The target is a nuclear receptor domain-containing protein from Strongyloidea, possibly a single domain of it.

Target sequence: MNRSSPATMNIITAAELKNEDHRCLVCGAQATGFHFDAQSCSACAAFFRRTVSLKKKFICIANRSDCQVHYTMHQICRACRFEKCLKAGMNRDGMCS

Starting nanobody, numbered sequentially along the chain: QVQLVESGGGVVQTGDSLMLSCTVSGHTFSTSRLGWFRQTPRKQREFVAAIQPGGGIAIYGNSVKGRFTVSRDNAKNMVYLRMNSLKPEDTAVYFCAVARRRTLGFLSESKYAYWGQGTQVTVSS

Predicted starting complex, target first:
Amino acid sequence: MNRSSPATMNIITAAELKNEDHRCLVCGAQATGFHFDAQSCSACAAFFRRTVSLKKKFICIANRSDCQVHYTMHQICRACRFEKCLKAGMNRDGMCS
Amino acid sequence: QVQLVESGGGVVQTGDSLMLSCTVSGHTFSTSRLGWFRQTPRKQREFVAAIQPGGGIAIYGNSVKGRFTVSRDNAKNMVYLRMNSLKPEDTAVYFCAVARRRTLGFLSESKYAYWGQGTQVTVSS
Repeated sequence: MNRSSPATMNIITAAELKNEDHRCLVCGAQATGFHFDAQSCSACAAFFRRTVSLKKKFICIANRSDCQVHYTMHQICRACRFEKCLKAGMNRDGMCS
Repeated sequence: QVQLVESGGGVVQTGDSLMLSCTVSGHTFSTSRLGWFRQTPRKQREFVAAIQPGGGIAIYGNSVKGRFTVSRDNAKNMVYLRMNSLKPEDTAVYFCAVARRRTLGFLSESKYAYWGQGTQVTVSS
């Protein structure tokens, strides 16, 4: 029984299971740690820090507030990215300590 | 101390729905990540679902995706698992759990610090 040729289309499932455990809950990139109490990548952590520290406010230009947020995109809606940071559990307590 | 008590288990038939509840005692519920696992006698605990603080992001195991829904009520310190389209393969003891703080991942039982005693779900064919 020689199964060295994985021509079947379902190999991605095993790799996805391992990769999903350590993904950024905001954008899907590799998580680098817990930032502001949420499993996230450093880019999303920096974005959250800047947004809160500088009191920035963003408006979803598509006016749908449902833009997909993913690290492979060339442009990411900043309003939807911030909302997803909050949904992932990011909070300001880590900024004051 | 953090304590978890599951309820809502029982015997149902294939195709039925069932909702499990877990009451979590502790002062950090609203900032805690919570998960559901299940176990049959022959296997390690299998990841079922996880929900982030605030309730906006949920993650499901492949075997239950599309059929199960996890939710939380921070005012009541409760987490729920709605199980639809139940199959005999869903028969297991179901556990709720609180994730370890500042620990990456949610799929392995080693990522969780506190566990309930479990509630039995039996799905008859």

All structures and binding outcomes here are computed predictions, not measurements.

## Round 1: Leu107Arg

Leu107, in the binder's CDR3, rests against the target's Asp21 and hydrogen-bonds to it through the backbone. Introduced into the starting design, Leu107Arg produces a predicted gain in binding.

Arg107 keeps both interactions and adds a salt bridge to Asp21. A positive side chain probably suits this acidic loop better than a hydrocarbon does. The variant becomes the template, the best design so far and the base for further swaps.

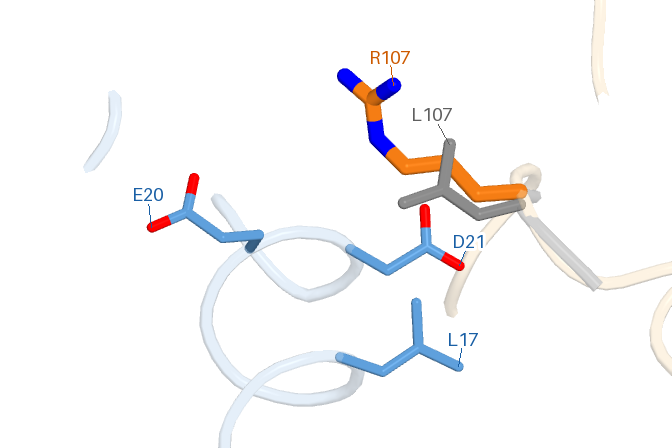
Leu107Arg near target Leu17, Glu20 and Asp21, with the old binder laid onto the new pose; in close-ups the old side chain is gray, the new one orange and target residues blue. The close-ups each come from a single predicted structure, whose polar contacts are dashed; a bond that most other predictions lack is treated as absent in the text.

## Round 2: Gly55Leu + Ile57Leu

In CDR2, Gly55 has no stable contact with the target, while Ile57 lies against target Leu25, Lys84, Lys87 and Ala88. The double variant is predicted to gain affinity.

Leu55 now packs against the target helix at Leu86 and Lys87. Leu57 covers Lys87 and Ala88 and forms a backbone-to-backbone hydrogen bond with Lys87, although binder Phe106 loses its packing on target Gln39. The leucines likely offer a good nonpolar surface for the helix, including the hydrocarbon stem of Lys87. Their shares of the gain cannot be separated, and both enter the template.

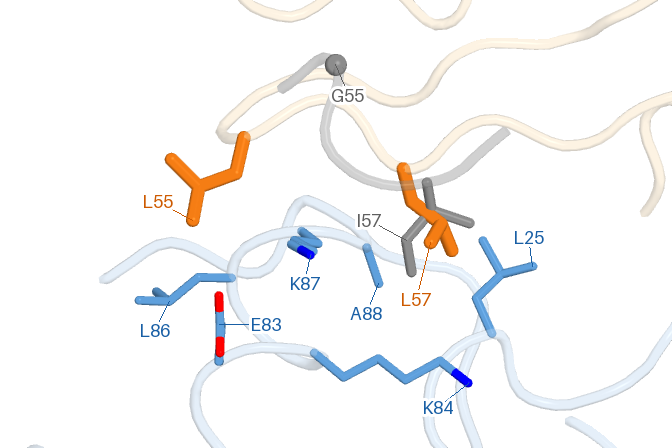
Gly55Leu + Ile57Leu with target Leu25, Glu83, Lys84, Leu86, Lys87 and Ala88.

## Round 3: Lys111Val

Lys111, in CDR3, only grazes the target's Asp21 and His22. Lys111Val, when placed in the template, leaves predicted binding about where it was.

Val111 makes no lasting target contact, and binder Phe106 picks up packing against Asp21. The lysine seems too peripheral for its charge to matter much. The template keeps Lys111.

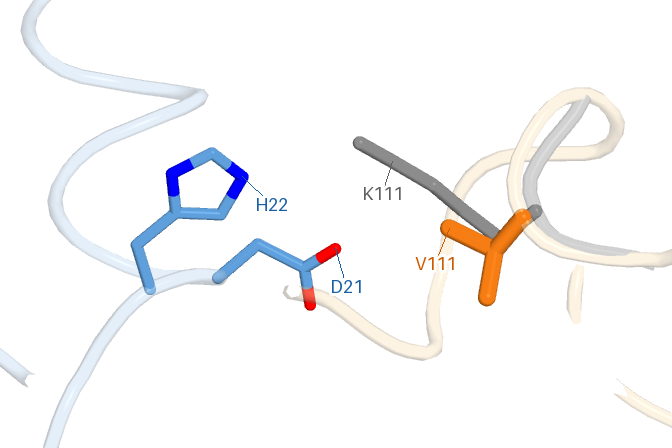
Lys111Val with target Asp21 and His22.

## Round 4: Gln52Met

Gln52, in CDR2, sits against the target's Leu25 and Ala88. With Gln52Met, modelled binding gets better.

Met52 touches the same residues, so the gain probably comes from the character of the contact. Both partners are nonpolar, and methionine replaces a polar amide with a hydrophobic group while staying slender and flexible. Met52 joins the template.

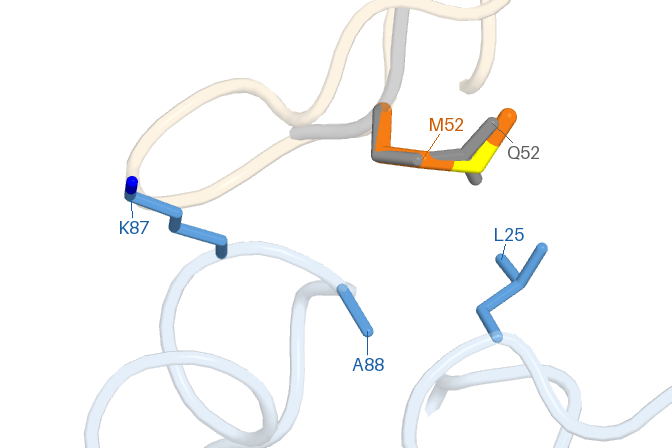
Gln52Met with target Leu25, Lys87 and Ala88.

## Round 5: Leu104Gln + Lys111Leu

Leu104, in CDR3, nestles among the target's His22, Gly33, Phe34 and Gln39, and Lys111 skims Asp21 and His22. If we introduce both swaps, we see much looser predicted binding.

Gln104 retains only Gln39, and Leu111 just brushes Asp21. Binder Phe106 gains packing on Asp21, but binder Leu55 loses a backbone hydrogen bond that the template makes with target Leu86. Since valine was tolerated at 111, the likelier cause is a polar amide withdrawing from the patch around Phe34, though neither swap is tested alone. The template is unchanged.

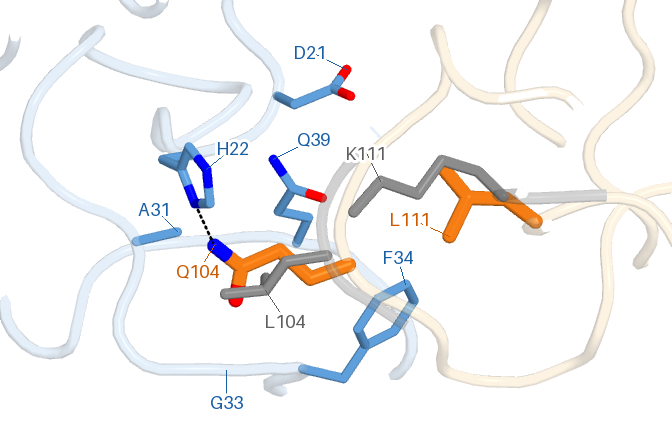
Leu104Gln + Lys111Leu with target Asp21, His22, Ala31, Gly33, Phe34 and Gln39.

## Round 6: Pro53Tyr

Pro53, in CDR2, lightly touches the target from Leu86 through Gly89. Introduced into the template, Pro53Tyr produces a large loss in predicted binding.

Tyr53 packs against target Asp37 and Gly89 and hydrogen-bonds to the Asp37 backbone. These added contacts do not explain the loss. Proline may hold CDR2 in a useful shape, or the bulky ring may be hard to accommodate. Pro53 stays.

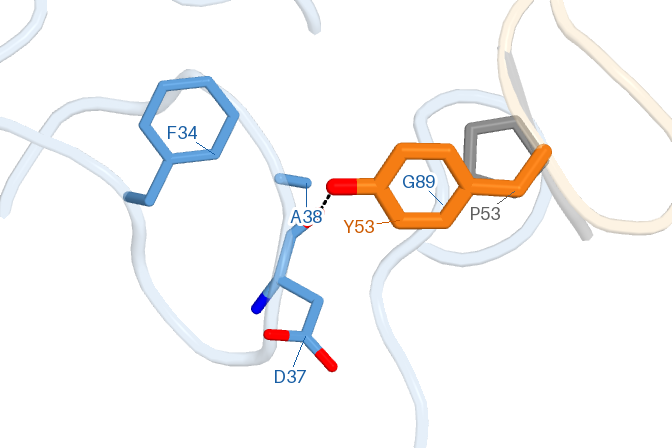
Pro53Tyr with target Phe34, Asp37, Ala38 and Gly89.

## Round 7: Arg101Gln + Leu104Phe

Within CDR3, Arg101 has no persistent target contact, and Leu104 occupies the patch of target His22, Gly33, Phe34 and Gln39. This variant is expected to lose affinity.

Gln101 also stays clear of the target. Phe104 keeps the leucine's partners and reaches target Ala31, and binder Gly105 gains a backbone hydrogen bond with target Asp21. However, binder Arg107 loses its salt bridge and backbone hydrogen bond to Asp21, and binder Arg102 loses its salt bridge to target Asp37. The larger ring may displace the loop, but a contribution from Arg101Gln cannot be excluded. Neither swap is kept.

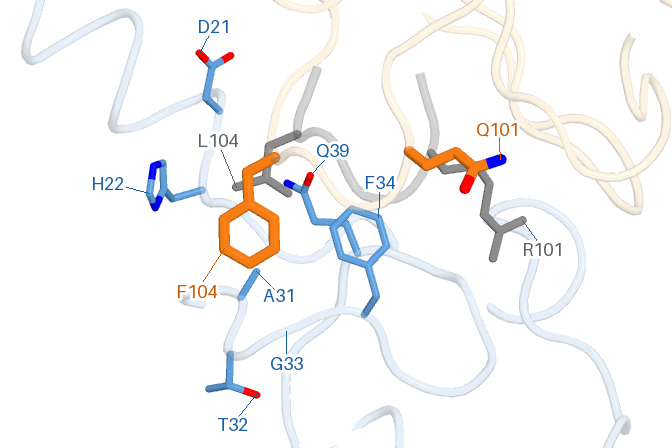
Arg101Gln + Leu104Phe with target Asp21, His22, Ala31, Thr32, Gly33, Phe34 and Gln39.

## Round 8: Phe106Leu

Phe106, in CDR3, lies on the target's Leu25 and makes a backbone hydrogen bond to Asp21. Phe106Leu, when placed in the template, shifts predicted binding very unfavorably.

Leu106 keeps the hydrogen bond but no longer packs on Leu25, and binder Leu55 loses its backbone bond to target Leu86. Being hydrophobic appears insufficient here: the ring's size and reach are probably needed, and may also help seat CDR2. Phe106 remains.

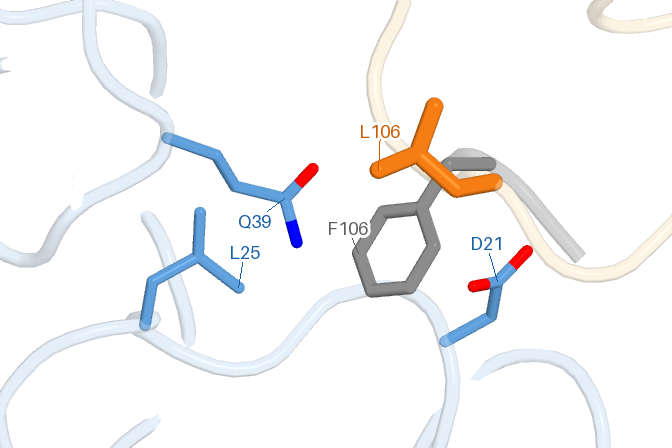
Phe106Leu with target Asp21, Leu25 and Gln39.

## Round 9: Arg33Leu + Arg107His

Arg33, in CDR1, leans on the target's Phe34. Arg107 engages target Asp21 by packing, a backbone hydrogen bond and a salt bridge. When it comes to this pair of swaps, computed binding gets far worse.

The variant has no reliable docked arrangement, so its contacts cannot be read. Histidine is shorter than arginine and mostly uncharged, and leucine lacks the flat, charged group that can lie on an aromatic ring. Either change could matter, and the template keeps both arginines.

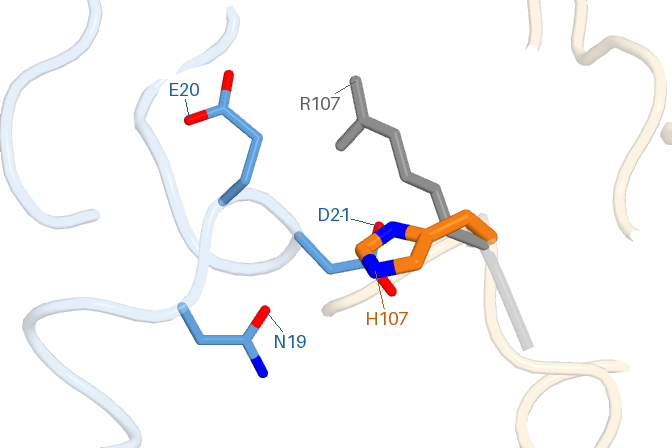
Arg107His near target Asn19, Glu20 and Asp21, with the variant laid onto the earlier design's pose.

## Round 10: Leu57Ile + Gly105Glu

Leu57, in CDR2, covers target Leu25, Lys87 and Ala88 and bonds to the Lys87 backbone. Gly105, in CDR3, hydrogen-bonds through its backbone to target Gln39. If we introduce both swaps, the prediction is much looser binding.

The complex cannot be placed with confidence. Isoleucine at 57 was compatible with docking in the starting design, so suspicion falls more on Glu105, which adds bulk and negative charge near the acidic target Asp21. The pairing leaves this unproven, and both swaps are dropped.

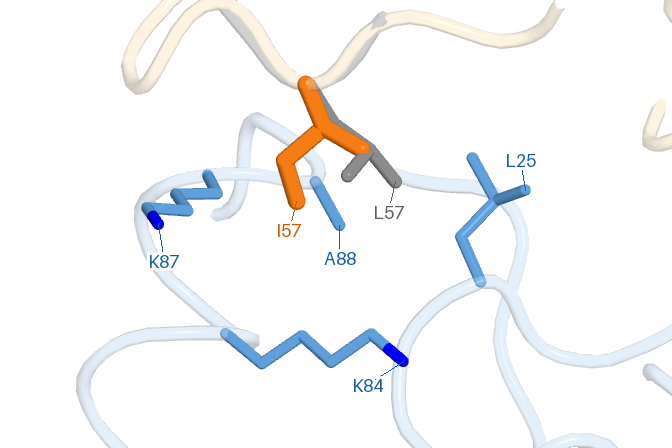
Leu57Ile near target Leu25, Lys84, Lys87 and Ala88, with the variant laid onto the earlier design's pose.

## Round 11: Gly56Leu

Gly56, between the CDR2 leucines, makes only glancing contact with the target's Lys87. Introduced into the template, Gly56Leu produces a steep drop in predicted binding.

Leu56 also just grazes Lys87, so the contacts offer no explanation. Glycine can adopt backbone angles that strain other residues, and the turn may rely on that to present its neighbors to the helix. Gly56 is retained.

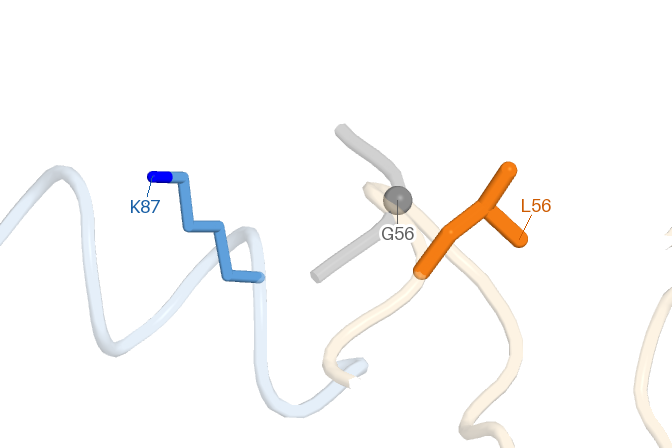
Gly56Leu with target Lys87.

## Round 12: Arg102Lys

Arg102, in CDR3, packs against the target's Phe34 and forms a salt bridge with Asp37. The Arg102Lys variant is predicted to keep roughly the template's affinity.

Lys102 holds on to Phe34 but lacks the salt bridge. That ion pair therefore seems dispensable, at least while a long, positive side chain remains. The template keeps Arg102.

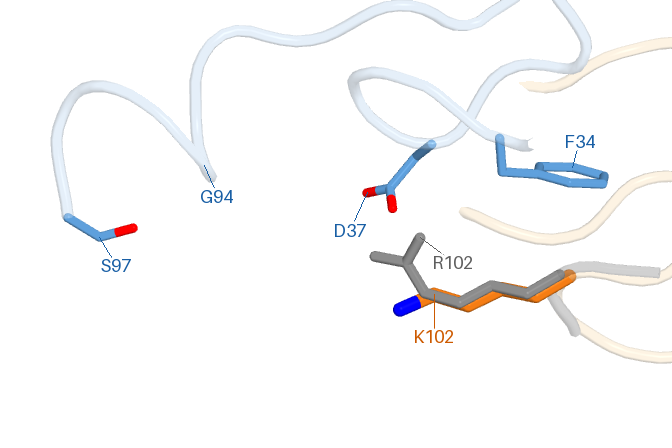
Arg102Lys with target Phe34, Asp37, Gly94 and Ser97.

## Round 13: Gly105Ser

Gly105 links CDR3 to the target's Gln39 by a backbone hydrogen bond. Gly105Ser, when placed in the template, shifts modelled binding sharply for the worse.

No dependable pose emerges. Serine is small and neutral, and here it is the only change, so the position probably lacks room for a side chain or needs a backbone conformation peculiar to glycine. Either would also fit the result with Glu105. Gly105 stays.

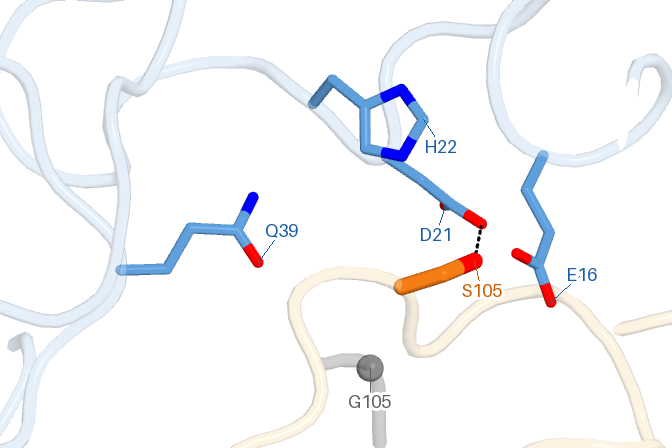
Gly105Ser with target Glu16, Asp21, His22 and Gln39.

## Round 14: Met52Ile

Met52, in CDR2, rests on the target's Leu25 and Ala88. With Met52Ile, expected binding gets much worse.

Ile52 touches the same residues, but binder Leu55 loses its backbone hydrogen bond with target Leu86. Isoleucine branches right next to the backbone, unlike methionine or glutamine, and may push CDR2 out of register with the helix. Shape seems to count alongside hydrophobicity. The template keeps Met52.

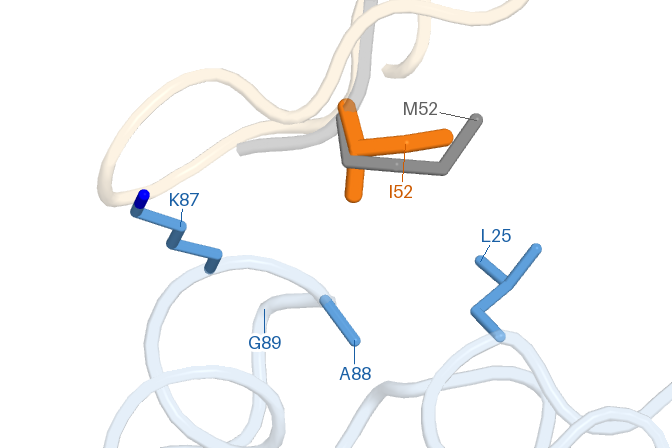
Met52Ile with target Leu25, Lys87, Ala88 and Gly89.

## Round 15: Gly105Pro

This swap again replaces the CDR3 glycine whose backbone bonds to target Gln39. If we introduce Gly105Pro, we see far looser predicted binding.

The model finds no trustworthy placement for the binder. Proline restricts the backbone and removes its amide hydrogen, but serine and glutamate keep that hydrogen and also accompany large losses. The common explanation is more likely a need for glycine's small size or flexibility. The template is unchanged.

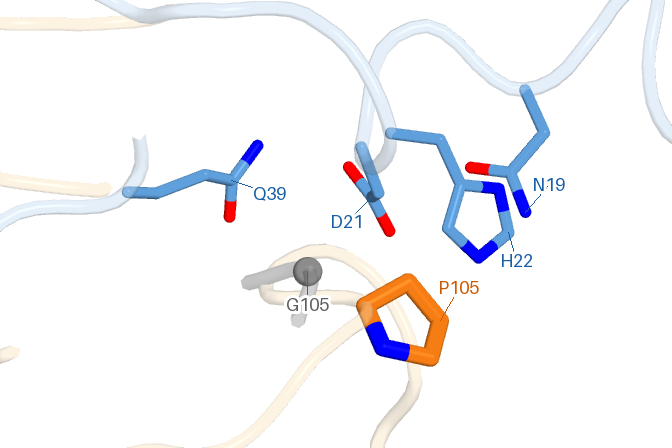
Gly105Pro with target Asn19, Asp21, His22 and Gln39.

## Round 16: Met52Phe + Lys111Arg

Met52 contacts target Leu25 and Ala88, while Lys111 sits at the fringe of target Asp21 and His22. Introduced into the template, these swaps produce a major loss in computed binding.

Phe52 keeps Leu25 but gives up Ala88, and Arg111 only skims His22. The arginine is a conservative change at a peripheral site, so the rigid ring at 52 is the likelier, though unconfirmed, cause. That would agree with a preference there for a slim, flexible chain. Neither swap is carried forward.

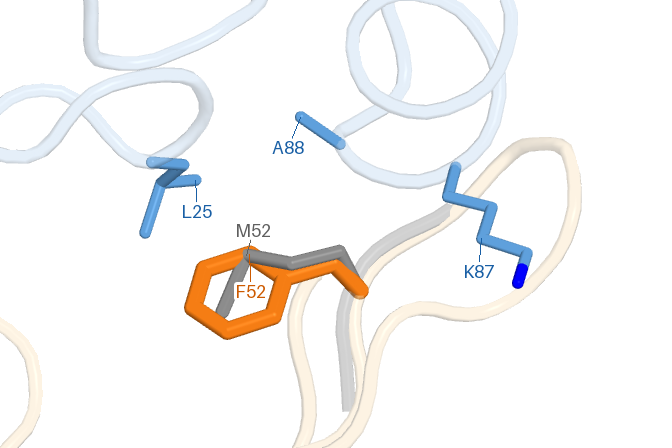
Met52Phe with target Leu25, Lys87 and Ala88.

## Round 17: Thr103Ser + Ser108Thr

In CDR3, Thr103 brushes the target's Phe34 and Gln39, and Ser108 brushes Asp21. The double variant is expected to have about the same affinity as the template.

Ser103 still grazes Phe34 and Thr108 grazes Asp21, while binder Leu104 gains a backbone hydrogen bond to target His22. Trading a methyl group at these marginal sites apparently changes little, and the extra bond brings no clear benefit. The template stands.

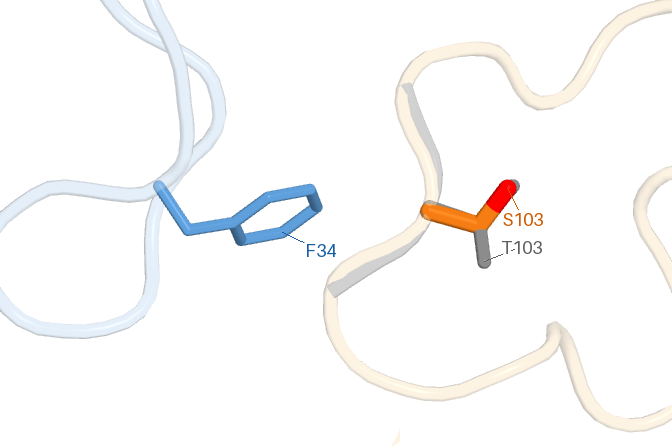
Thr103Ser with target Phe34.

## Round 18: Leu55Gln + Leu57Tyr

In CDR2, Leu55 packs against target Leu86 and Lys87, and Leu57 against Leu25, Lys87 and Ala88. Their backbones bond to those of Leu86 and Lys87, respectively. The two swaps, when placed in the template, shift predicted binding strongly downward.

Gln55 keeps its packing but loses the Leu86 hydrogen bond, and Tyr57 keeps the Lys87 bond but loses Ala88. Binder Leu104 gains a backbone bond to target His22. A polar amide and a large ring probably fit the helix less snugly than the leucines, though the loss cannot be assigned to either. Both leucines stay.

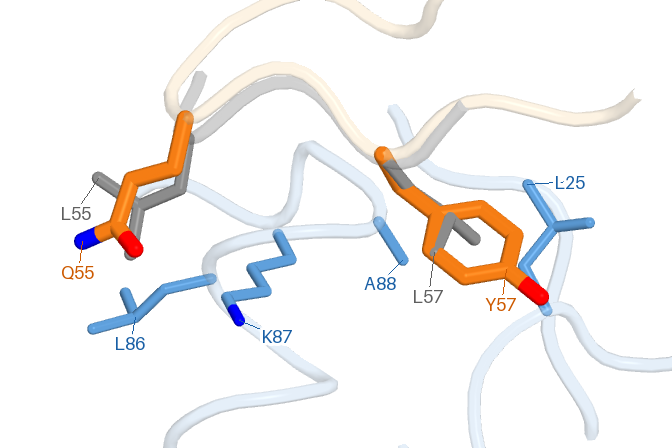
Leu55Gln + Leu57Tyr with target Leu25, Leu86, Lys87 and Ala88, the old binder laid onto the new pose.

## Round 19: Thr103Met

Thr103, in CDR3, has only light contact with the target's Phe34 and Gln39. When it comes to Thr103Met, predicted binding stays about where it was.

Met103 merely skims Phe34 despite its length. With serine also tolerated, this side chain probably contributes little to the interface. The template keeps Thr103.

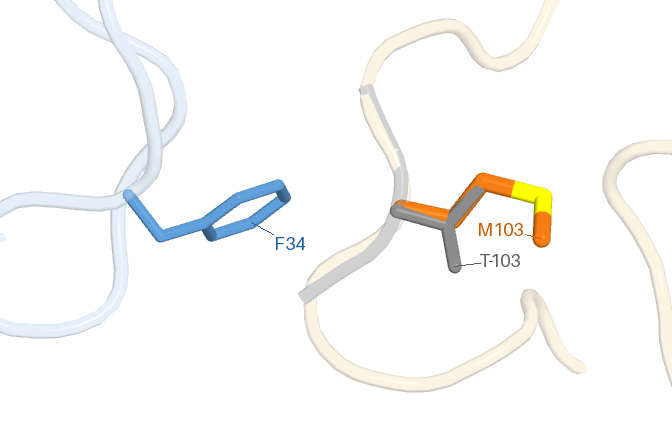
Thr103Met with target Phe34.

## The final design and what the target wants

The best design is the template from round 4, carrying Gln52Met + Gly55Leu + Ile57Leu + Leu107Arg. It is predicted to bind far better than the starting nanobody, and its interface is modelled with confidence.

Final sequence: QVQLVESGGGVVQTGDSLMLSCTVSGHTFSTSRLGWFRQTPRKQREFVAAIMPGLGLAIYGNSVKGRFTVSRDNAKNMVYLRMNSLKPEDTAVYFCAVARRRTLGFRSESKYAYWGQGTQVTVSS

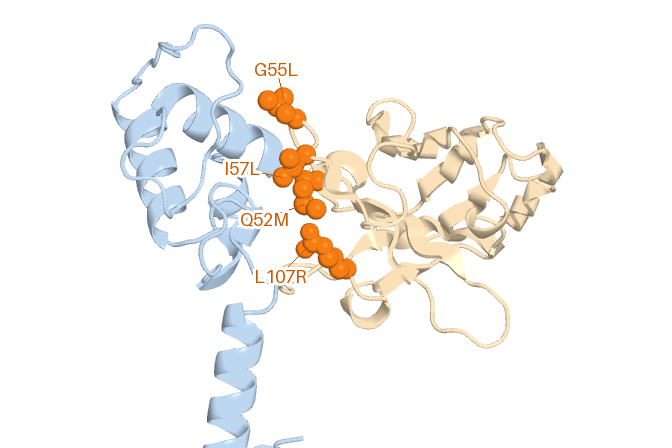
The whole final complex, with the target pale blue, the binder pale orange and side chains that differ from the start as orange spheres.

The predictions favor a nonpolar CDR2 face against the target's Leu25 and its helix at Leu86 to Ala88. Binder position 52 does best with unbranched, flexible methionine. Leucines at 55 and 57, tested only alongside other swaps, combine packing with backbone hydrogen bonds to the helix. Pro53 and Gly56 are best preserved, probably for loop shape.

In CDR3, the predictions favor leucine at 104 for the target's His22, Gly33, Phe34 and Gln39, glycine at 105 beside Gln39, a phenylalanine ring at 106 for Leu25, and arginine at 107 to pair with Asp21. Target Phe34 is also met by binder Arg33, never changed alone, and by position 102, where arginine and lysine serve about equally. Binder positions 103, 108 and 111 look tolerant but have offered no gain.

The predictions argue against any side chain at 105, branching or a ring at 52, bulk at 53 or 56, and a smaller residue at 106. Less directly, they disfavor polar residues at 55 and 104 and aromatic ones at 57 and 104. They favor matching the chemistry of existing contacts while preserving both loops' shapes, since added contacts alone do not ensure better predicted binding.